# Designing a minibinder against Clostridial hydrophobic W

The target is Clostridial hydrophobic W, from Streptomycetaceae.

Target sequence: MATGAASASAAPVNNTATSLANSAEALSGGAICYQAHVQKVGWQSVVCNGEVAGTTGQSLRLEALRIGVAGVGTVCAQAHIQKLGWQTPQCTSGDSDITIGTTGQSLAIQAVEVWRPTGGTIGANGHLHDIGWTGWVWGNDVLVGTVGQSIPMEAIELGVR

Starting binder: MREARERAERLYRALQRHADRYGLAVEDGENDRGKFFSIVPAREDPPLGSAIHAFNASFSPSDEELEAIFDEIAADFARRRARQQ

In silico complex, binder last:
């Protein structure tokens, strides 16, 4: 699996602008699919609808997350990155995949915020180093993670309703 | 132990003081790794949506560190509130 360019924002991998969106489209009833870039591992396989992206129990930081959606209107995401703070939000309605976080910089995602500006419910659950799973939060605009504590996120689950 | 519990209680009270200034609340969280704290919207302010700004219960910050963290947390809730308008 290819990695994005090293930069403040991650570049898309593969030449399919909606590859995660296509995976989401194949699932009935609205879907979110996502793919983690993990310290020492690189890009993992695509997962969807509440499945775990990233690792737990290995102390490997989550560095970037690629997201695609289908049948849920617009989804926006934003990551808080070690040393950099919050990135600018990225949004998709299924016409392209978005990427939050960075690759090639050894910088952790610390928090993730996701929201649905066209309505609906989205959820997230984060596995945080030394803390563990936060538990699912559901709403129109949700956030999991930490700021200012130097605690990397290691894994995340996302869902739409 | 008693000393770890007392540290967690001191952190909880400090978090409450800072959260109160912004109309936020502190909740206990617990999982198989132990106890943590979360900063969430206060009940009287439900349009903010759901958020978990987590804190490890063993975190031992200065007041200045907490103030800086809460400036950022409050800015996030302000941005979320603005998106709801």
């Amino acid at each position: 699996m290819a990695t994005g360019a090293a930069s403040a924002s991650a570049a898309p991998v593969n030449n399919t602008a909606t590859s995660l969106a296509n995976s989401a489209e194949a699932l009935s009833g609205g879907a979110i699919c996502y793919q983690a870039h993990v310290q020492k591992v690189g890009w993992q396989s695509v997962v969807c609808n509440g499945e775990v992206a990233g690792t737990t129990g290995q102390s490997l930081r989550l560095e970037a997350l690629r997201i695609g959606v289908a049948g849920v209107g617009t989804v926006c995401a934003q990551a808080h990155i070690q040393k950099l703070g919050w990135q600018t939000p990225q949004c998709t309605s299924g016409d392209s995949d978005i990427t939050i976080g960075t690759t090639g910089q050894s910088l952790a995602i610390q928090a993730v915020e996701v929201w649905r500006p066209t309505g609906g419910t989205i959820g997230a659950n984060g596995h945080l180093h030394d803390i563990g799973w936060t538990g699912w939060v559901w709403g129109n605009d949700v956030l999991v993670g930490t700021v200012g504590q130097s605690i990397p996120m290691e894994a995340i689950e996302l869902g739409v309703r | 132990m008693r000393e770890a519990r007392e540290r967690a209680e001191r952190l909880y009270r400090a978090l409450q003081r800072h959260a109160d200034r912004y109309g936020l609340a502190v909740e206990d969280g617990e999982n198989d790794r132990g106890k943590f704290f979360s900063i969430v919207p206060a009940r009287e302010d439900p349009p903010l949506g759901s958020a978990i700004h987590a804190f490890n219960a063993s975190f031992s910050p200065s007041d200045e560190e907490l103030e800086a963290i809460f400036d950022e947390i409050a800015a996030d809730f302000a941005r979320r509130r603005a998106r709801q308008q």

Every structure here, and every verdict of stronger, weaker or unchanged binding, is computed rather than measured.

## Candidate 1

Binder Gly49 grazes target Asp141. Binder Glu72 and Ile73 rest against target Val147, with the glutamate also hydrogen-bonding to target His80. Can G49T, E72S and I73M out-bind the starting design, our baseline?

Result: No, the prediction falls far short. The His80 bond and most Val147 contact disappear. Binder Thr49 bonds to target Trp138's backbone, but binder Ser50 loses its backbone bond to target Leu143. Any of these losses could contribute.

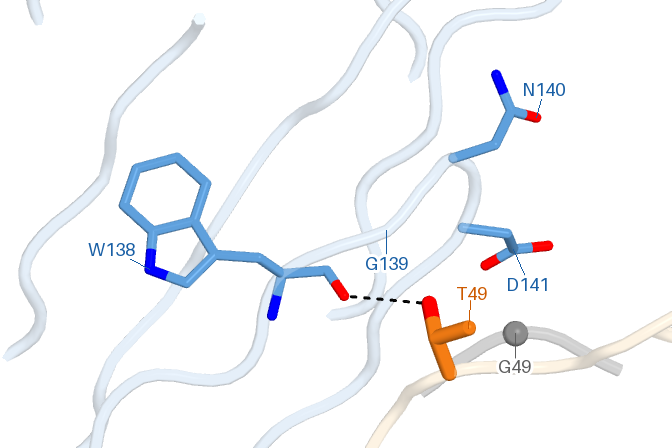
G49T near target Trp138 and Asp141, with the old side chain gray, the new orange and target residues blue. Throughout, dashed lines are the polar contacts of just the one model drawn; some don't hold up in repeat predictions, and the text doesn't count them.

## Candidate 2

Phe55, on the binder's third strand, lies against target Gln149. Should we expect F55L to preserve binding or change it?

Result: Change it, with weaker binding predicted. Leucine still meets Gln149, but may cover it less well than a flat ring. Binder Ser50 also loses contact with target Val137.

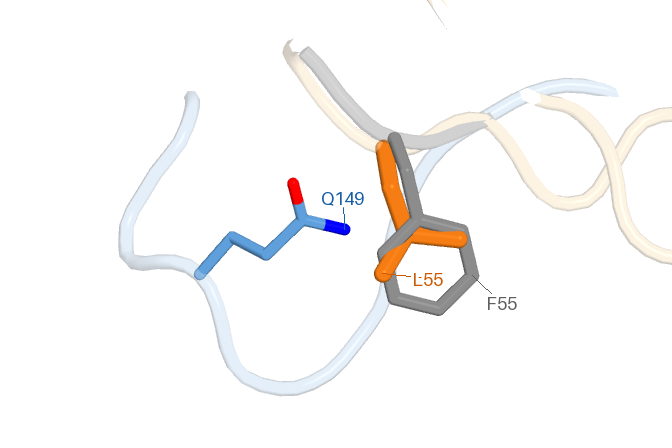
F55L beside target Gln149.

## Candidate 3

Binder Phe55 and Asn56 touch target Gln149 and Ile131 respectively, while binder Arg80 forms salt bridges with target Glu113 and Asp141. Do F55Y, N56Q and R80Y improve binding?

Result: No, predicted binding is much worse, and no reliable bound arrangement emerges. Removing a positive charge facing acidic residues is a plausible cause, though it is not tested alone.

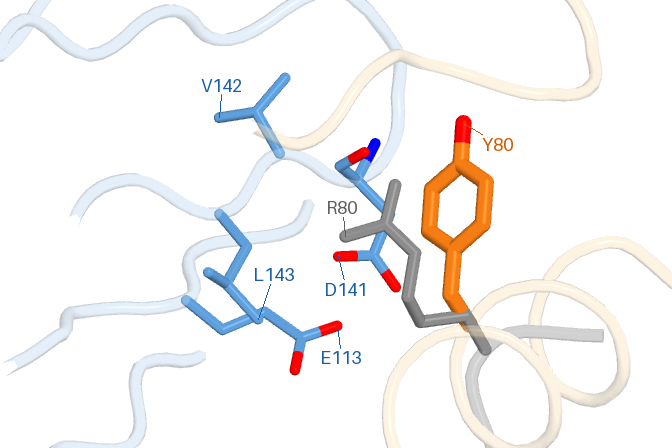
R80Y near target Glu113 and Asp141.

## Candidate 4

Binder Ser50 makes backbone bonds with target Asp141 and Leu143, as binder Ala54 does with target Gly145. Binder Phe59 touches target Gln149. How would you characterise S50Y, A54Y and F59L?

Result: Impaired binding is predicted. Binder Tyr54 reaches target Leu128, Thr134 and Val144, but binder Leu59 only brushes Gln149. Binder Tyr50 and Ile52 lose backbone bonds to target Leu143 and Gly145 respectively, suggesting that added bulk disturbs strand pairing.

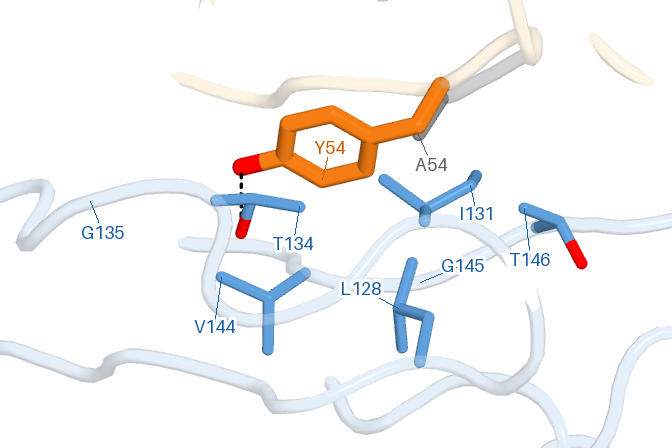
A54Y among target Leu128, Thr134 and Val144.

## Candidate 5

Ala57 sits in a binder loop without lasting target contact. Can A57P out-bind the baseline?

Result: Yes, it is predicted to, and A57P joins the baseline. Proline makes no lasting contact either, so contacts do not explain the gain. Its ring restricts the backbone and may steady the loop.

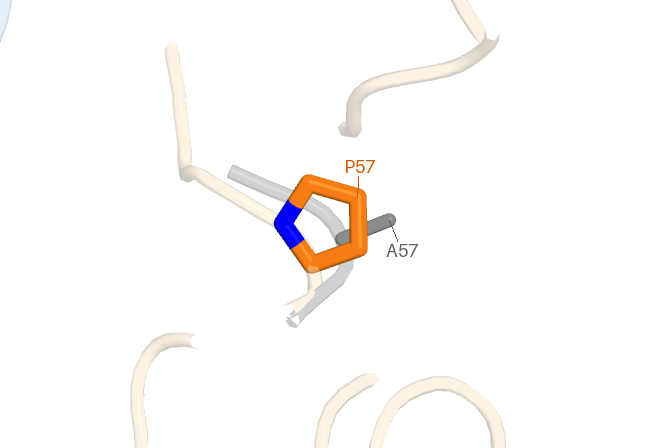
A57P, with no target residue close enough to draw.

## Candidate 6

Binder Phe36 touches target Ile131 and Thr134, binder Phe55 meets target Gln149, and binder Glu72 engages target His80 and Val147. Should F36Y, F55Y and E72A leave binding intact?

Result: No, predicted binding weakens. The tyrosines add hydrogen bonds to the backbones of target Thr134 and Val147, but alanine cannot bond to His80. That loss, or the cost of stripping water from the new hydroxyls, may outweigh the additions.

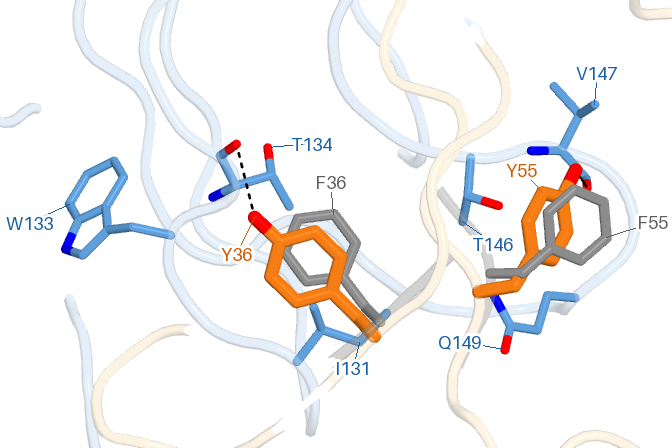
F36Y and F55Y near target Thr134, Val147 and Gln149.

## Candidate 7

Binder Arg33 skims the target around Ile131, binder His53 rests on target Leu143, and binder Arg79 grazes target Trp86. Do R33T, H53Y and R79D improve binding?

Result: No, the prediction is roughly neutral, and the baseline stays. Threonine settles against Ile131 and tyrosine adds target Val147, while aspartate lacks a lasting partner and binder Ser50 loses its bond to target Trp138. These changes may be minor or may cancel.

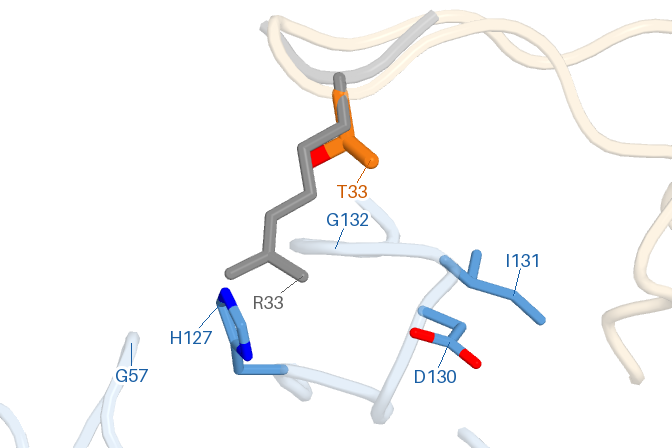
R33T near target Asp130, Ile131 and Gly132.

## Candidate 8

Ala51, on the binder's third strand, brushes target Leu143, while binder Phe55 and Phe59 contact target Gln149. What outcome follows from A51P, F55L and F59Y?

Result: Severely impaired binding is predicted. The Gln149 contacts persist, but binder Ser50 loses its bonds to target Trp138 and Leu143, and binder Ile52 leaves target Thr134. Proline may distort the strand, compounding the cost of F55L.

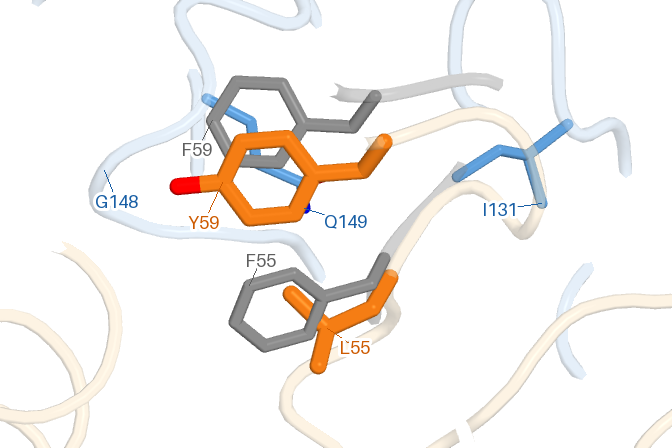
F55L and F59Y near target Gly148 and Gln149.

## Candidate 9

Binder Ser50 touches target Val137 and bonds to target Trp138 and Leu143. Asp76, on the binder's second helix, lies near target Glu113. Can S50G with D76N beat the baseline?

Result: Yes, predicted binding improves, and both mutations carry forward. Glycine keeps only the Leu143 backbone bond, while asparagine hydrogen-bonds to Glu113. Relieving repulsion between negative charges probably helps, although the mutations' effects cannot be separated.

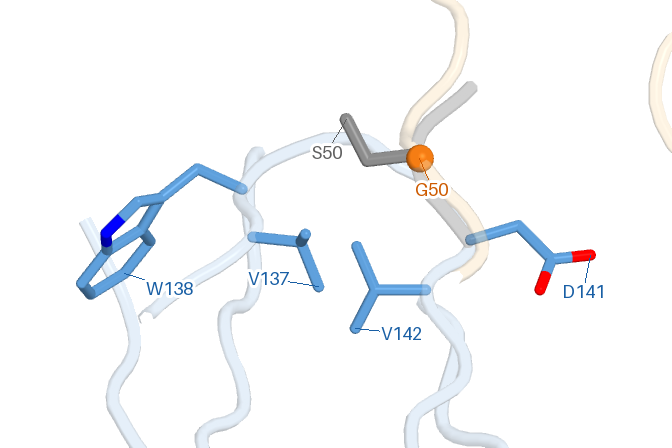
S50G near target Val137, Trp138 and Asp141.

## Candidate 10

Binder Arg33 touches target Gly132. Binder Ile52 nestles against target Thr134 and Val137, its backbone pairing with target Leu143 and Gly145. Should we expect R33H and I52P to change binding?

Result: Yes, the prediction is far worse. Histidine adds target Ile131, but proline keeps only Val137, and binder Gly50 loses its Leu143 bond too. Proline lacks the backbone NH used in strand pairing, making it the likelier cause.

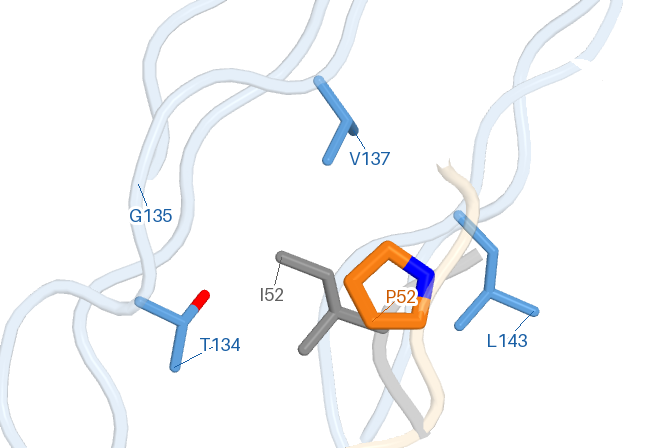
I52P near target Thr134, Val137 and Leu143.

## Candidate 11

Arg79, on the binder's second helix, only just reaches target Trp86. Does R79K improve binding?

Result: No, predicted binding is about the same, so arginine stays. Lysine finds no lasting partner. Since aspartate here also appears in a neutral candidate, this position probably contributes little.

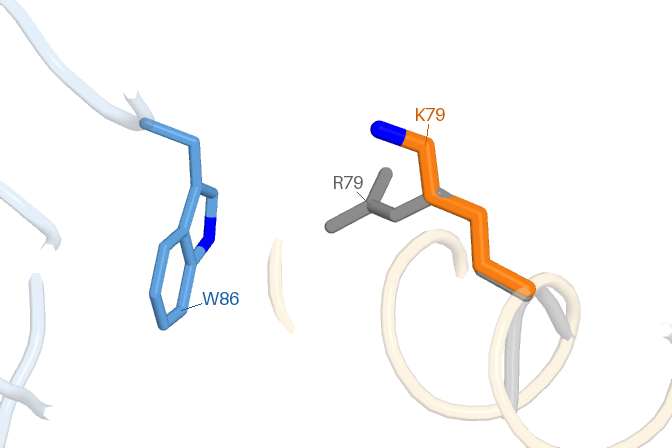
R79K beside target Trp86.

## Candidate 12

Binder Met1 and Gly29 have no regular target partners, while binder Gly49 skims target Trp138, Gly139 and Asp141. How would you characterise M1S, G29K and G49R?

Result: Improved binding is predicted, and all three enter the baseline. Lysine grazes target Thr134, while serine and the new arginine make no lasting contact. Binder Arg80 loses its packing against target Glu113 but keeps the salt bridge. These contacts leave the gain unexplained.

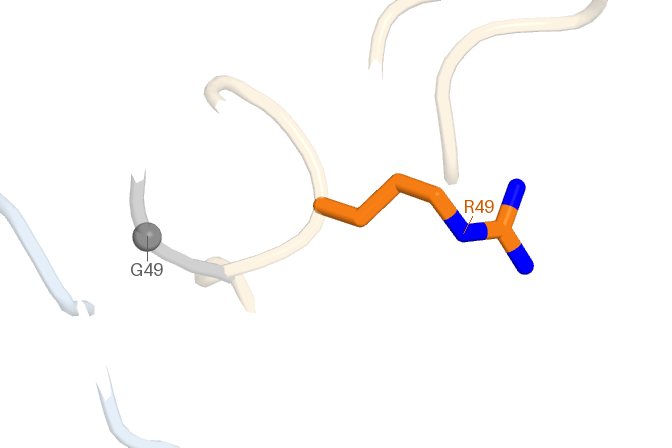
G49R, with the earlier binder overlaid on this candidate's pose and no target residue within drawing distance.

## Candidate 13

Binder Arg33 touches target Gly132, and binder Asn56 engages target Ile131 and Gln149. Binder Arg83 lies against target Trp115 and forms salt bridges with target Glu113 and Asp141. Can R33F, N56E and R83G out-bind the baseline?

Result: No, predicted binding falls far short, and the binder cannot be placed reliably. Glycine cannot form salt bridges and tends to loosen helices, while glutamate might repel target Asp130. Neither explanation is isolated.

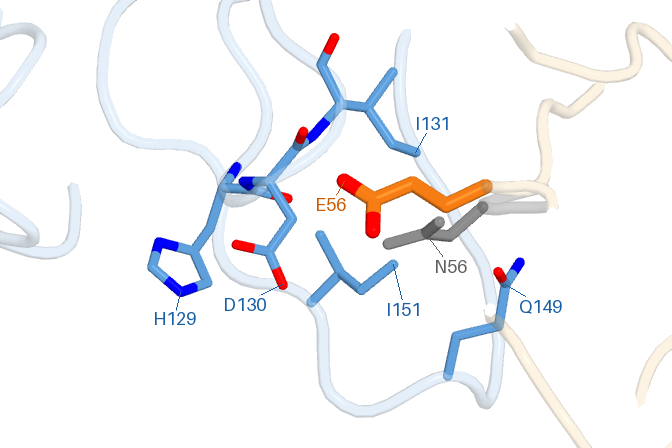
N56E, overlaid on the earlier design's pose, near target Asp130, Ile131 and Gln149.

## Candidate 14

Binder Ala51 brushes target Leu143, binder Ala54 bonds to target Gly145 and Gln149, and binder Arg80 pairs with target Glu113 and Asp141. Should A51D, A54L and R80Y preserve binding or change it?

Result: Change it, with a large predicted decline. Tyrosine forfeits the salt bridges. Aspartate and leucine touch target Val137 and Thr134 respectively, while binder Ile52 loses both contacts and binder Gly50 its Leu143 bond. Crowding and lost charge may both contribute.

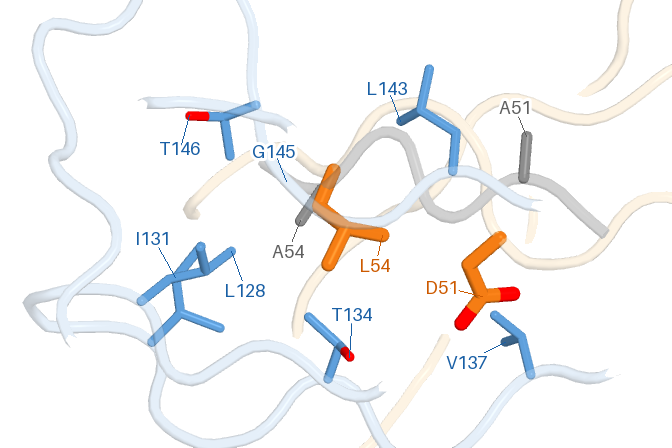
A54L and A51D near target Thr134, Val137 and Leu143.

## Candidate 15

Binder Gly50 bonds to target Leu143, which binder Ala51 grazes, and binder Asn56 meets target Ile131 and Gln149. Do G50V, A51L and N56Y improve binding?

Result: No, predicted binding is worse. Valine and leucine reach target Val142, and tyrosine adds target Asp130 and Ile151, but binder Arg80 loses its salt bridge to target Glu113. The larger side chains may shift how the binder sits.

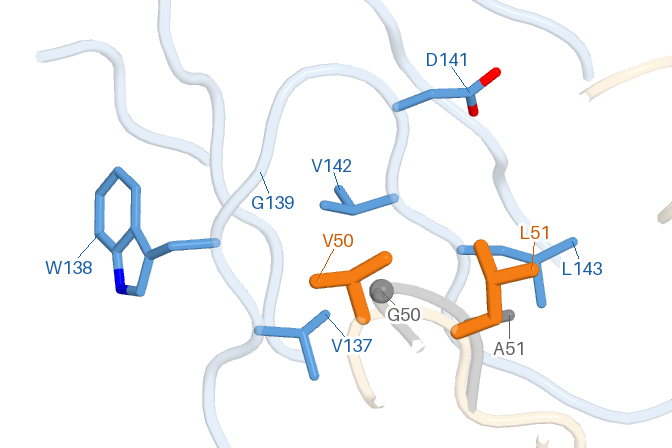
G50V and A51L near target Val142 and Leu143.

## What the predictions favor

The best design is candidate 12, carrying M1S, G29K, G49R, S50G, A57P and D76N. It is predicted to bind far better than the starting design.

Final binder: SREARERAERLYRALQRHADRYGLAVEDKENDRGKFFSIVPAREDPPLRGAIHAFNPSFSPSDEELEAIFDEIAANFARRRARQQ

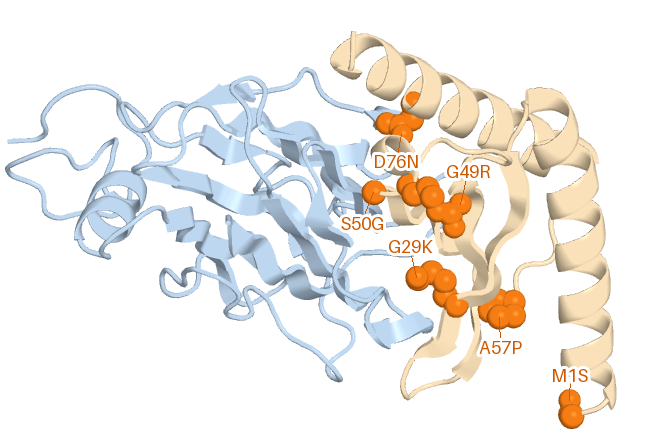
The final complex, with the target pale blue, the binder pale orange and mutated side chains as orange spheres.

The predictions favor backbone pairing of binder Gly50, Ile52 and Ala54 with target Leu143 and Gly145. Small side chains at binder positions 50, 51 and 54 appear to suit this pairing, leaving hydrophobic Ile52 room against target Thr134 and Val137. Nearby, they favor keeping binder Phe36 and Asn56 against target Ile131, and the rings of binder Phe55 and Phe59 against target Gln149. Among these, only Phe55 is tested alone.

Along the binder's second helix, the preferred pattern is Glu72 bonding to target His80, neutral Asn76 beside target Glu113, and positive Arg80 and Arg83 facing target Glu113 and Asp141.

Proline is favored at binder loop position 57, but appears disruptive in the pairing strand. The predictions also discourage removing the salt-bridging arginines, or adding bulk that gains contacts at the expense of backbone bonds or salt bridges.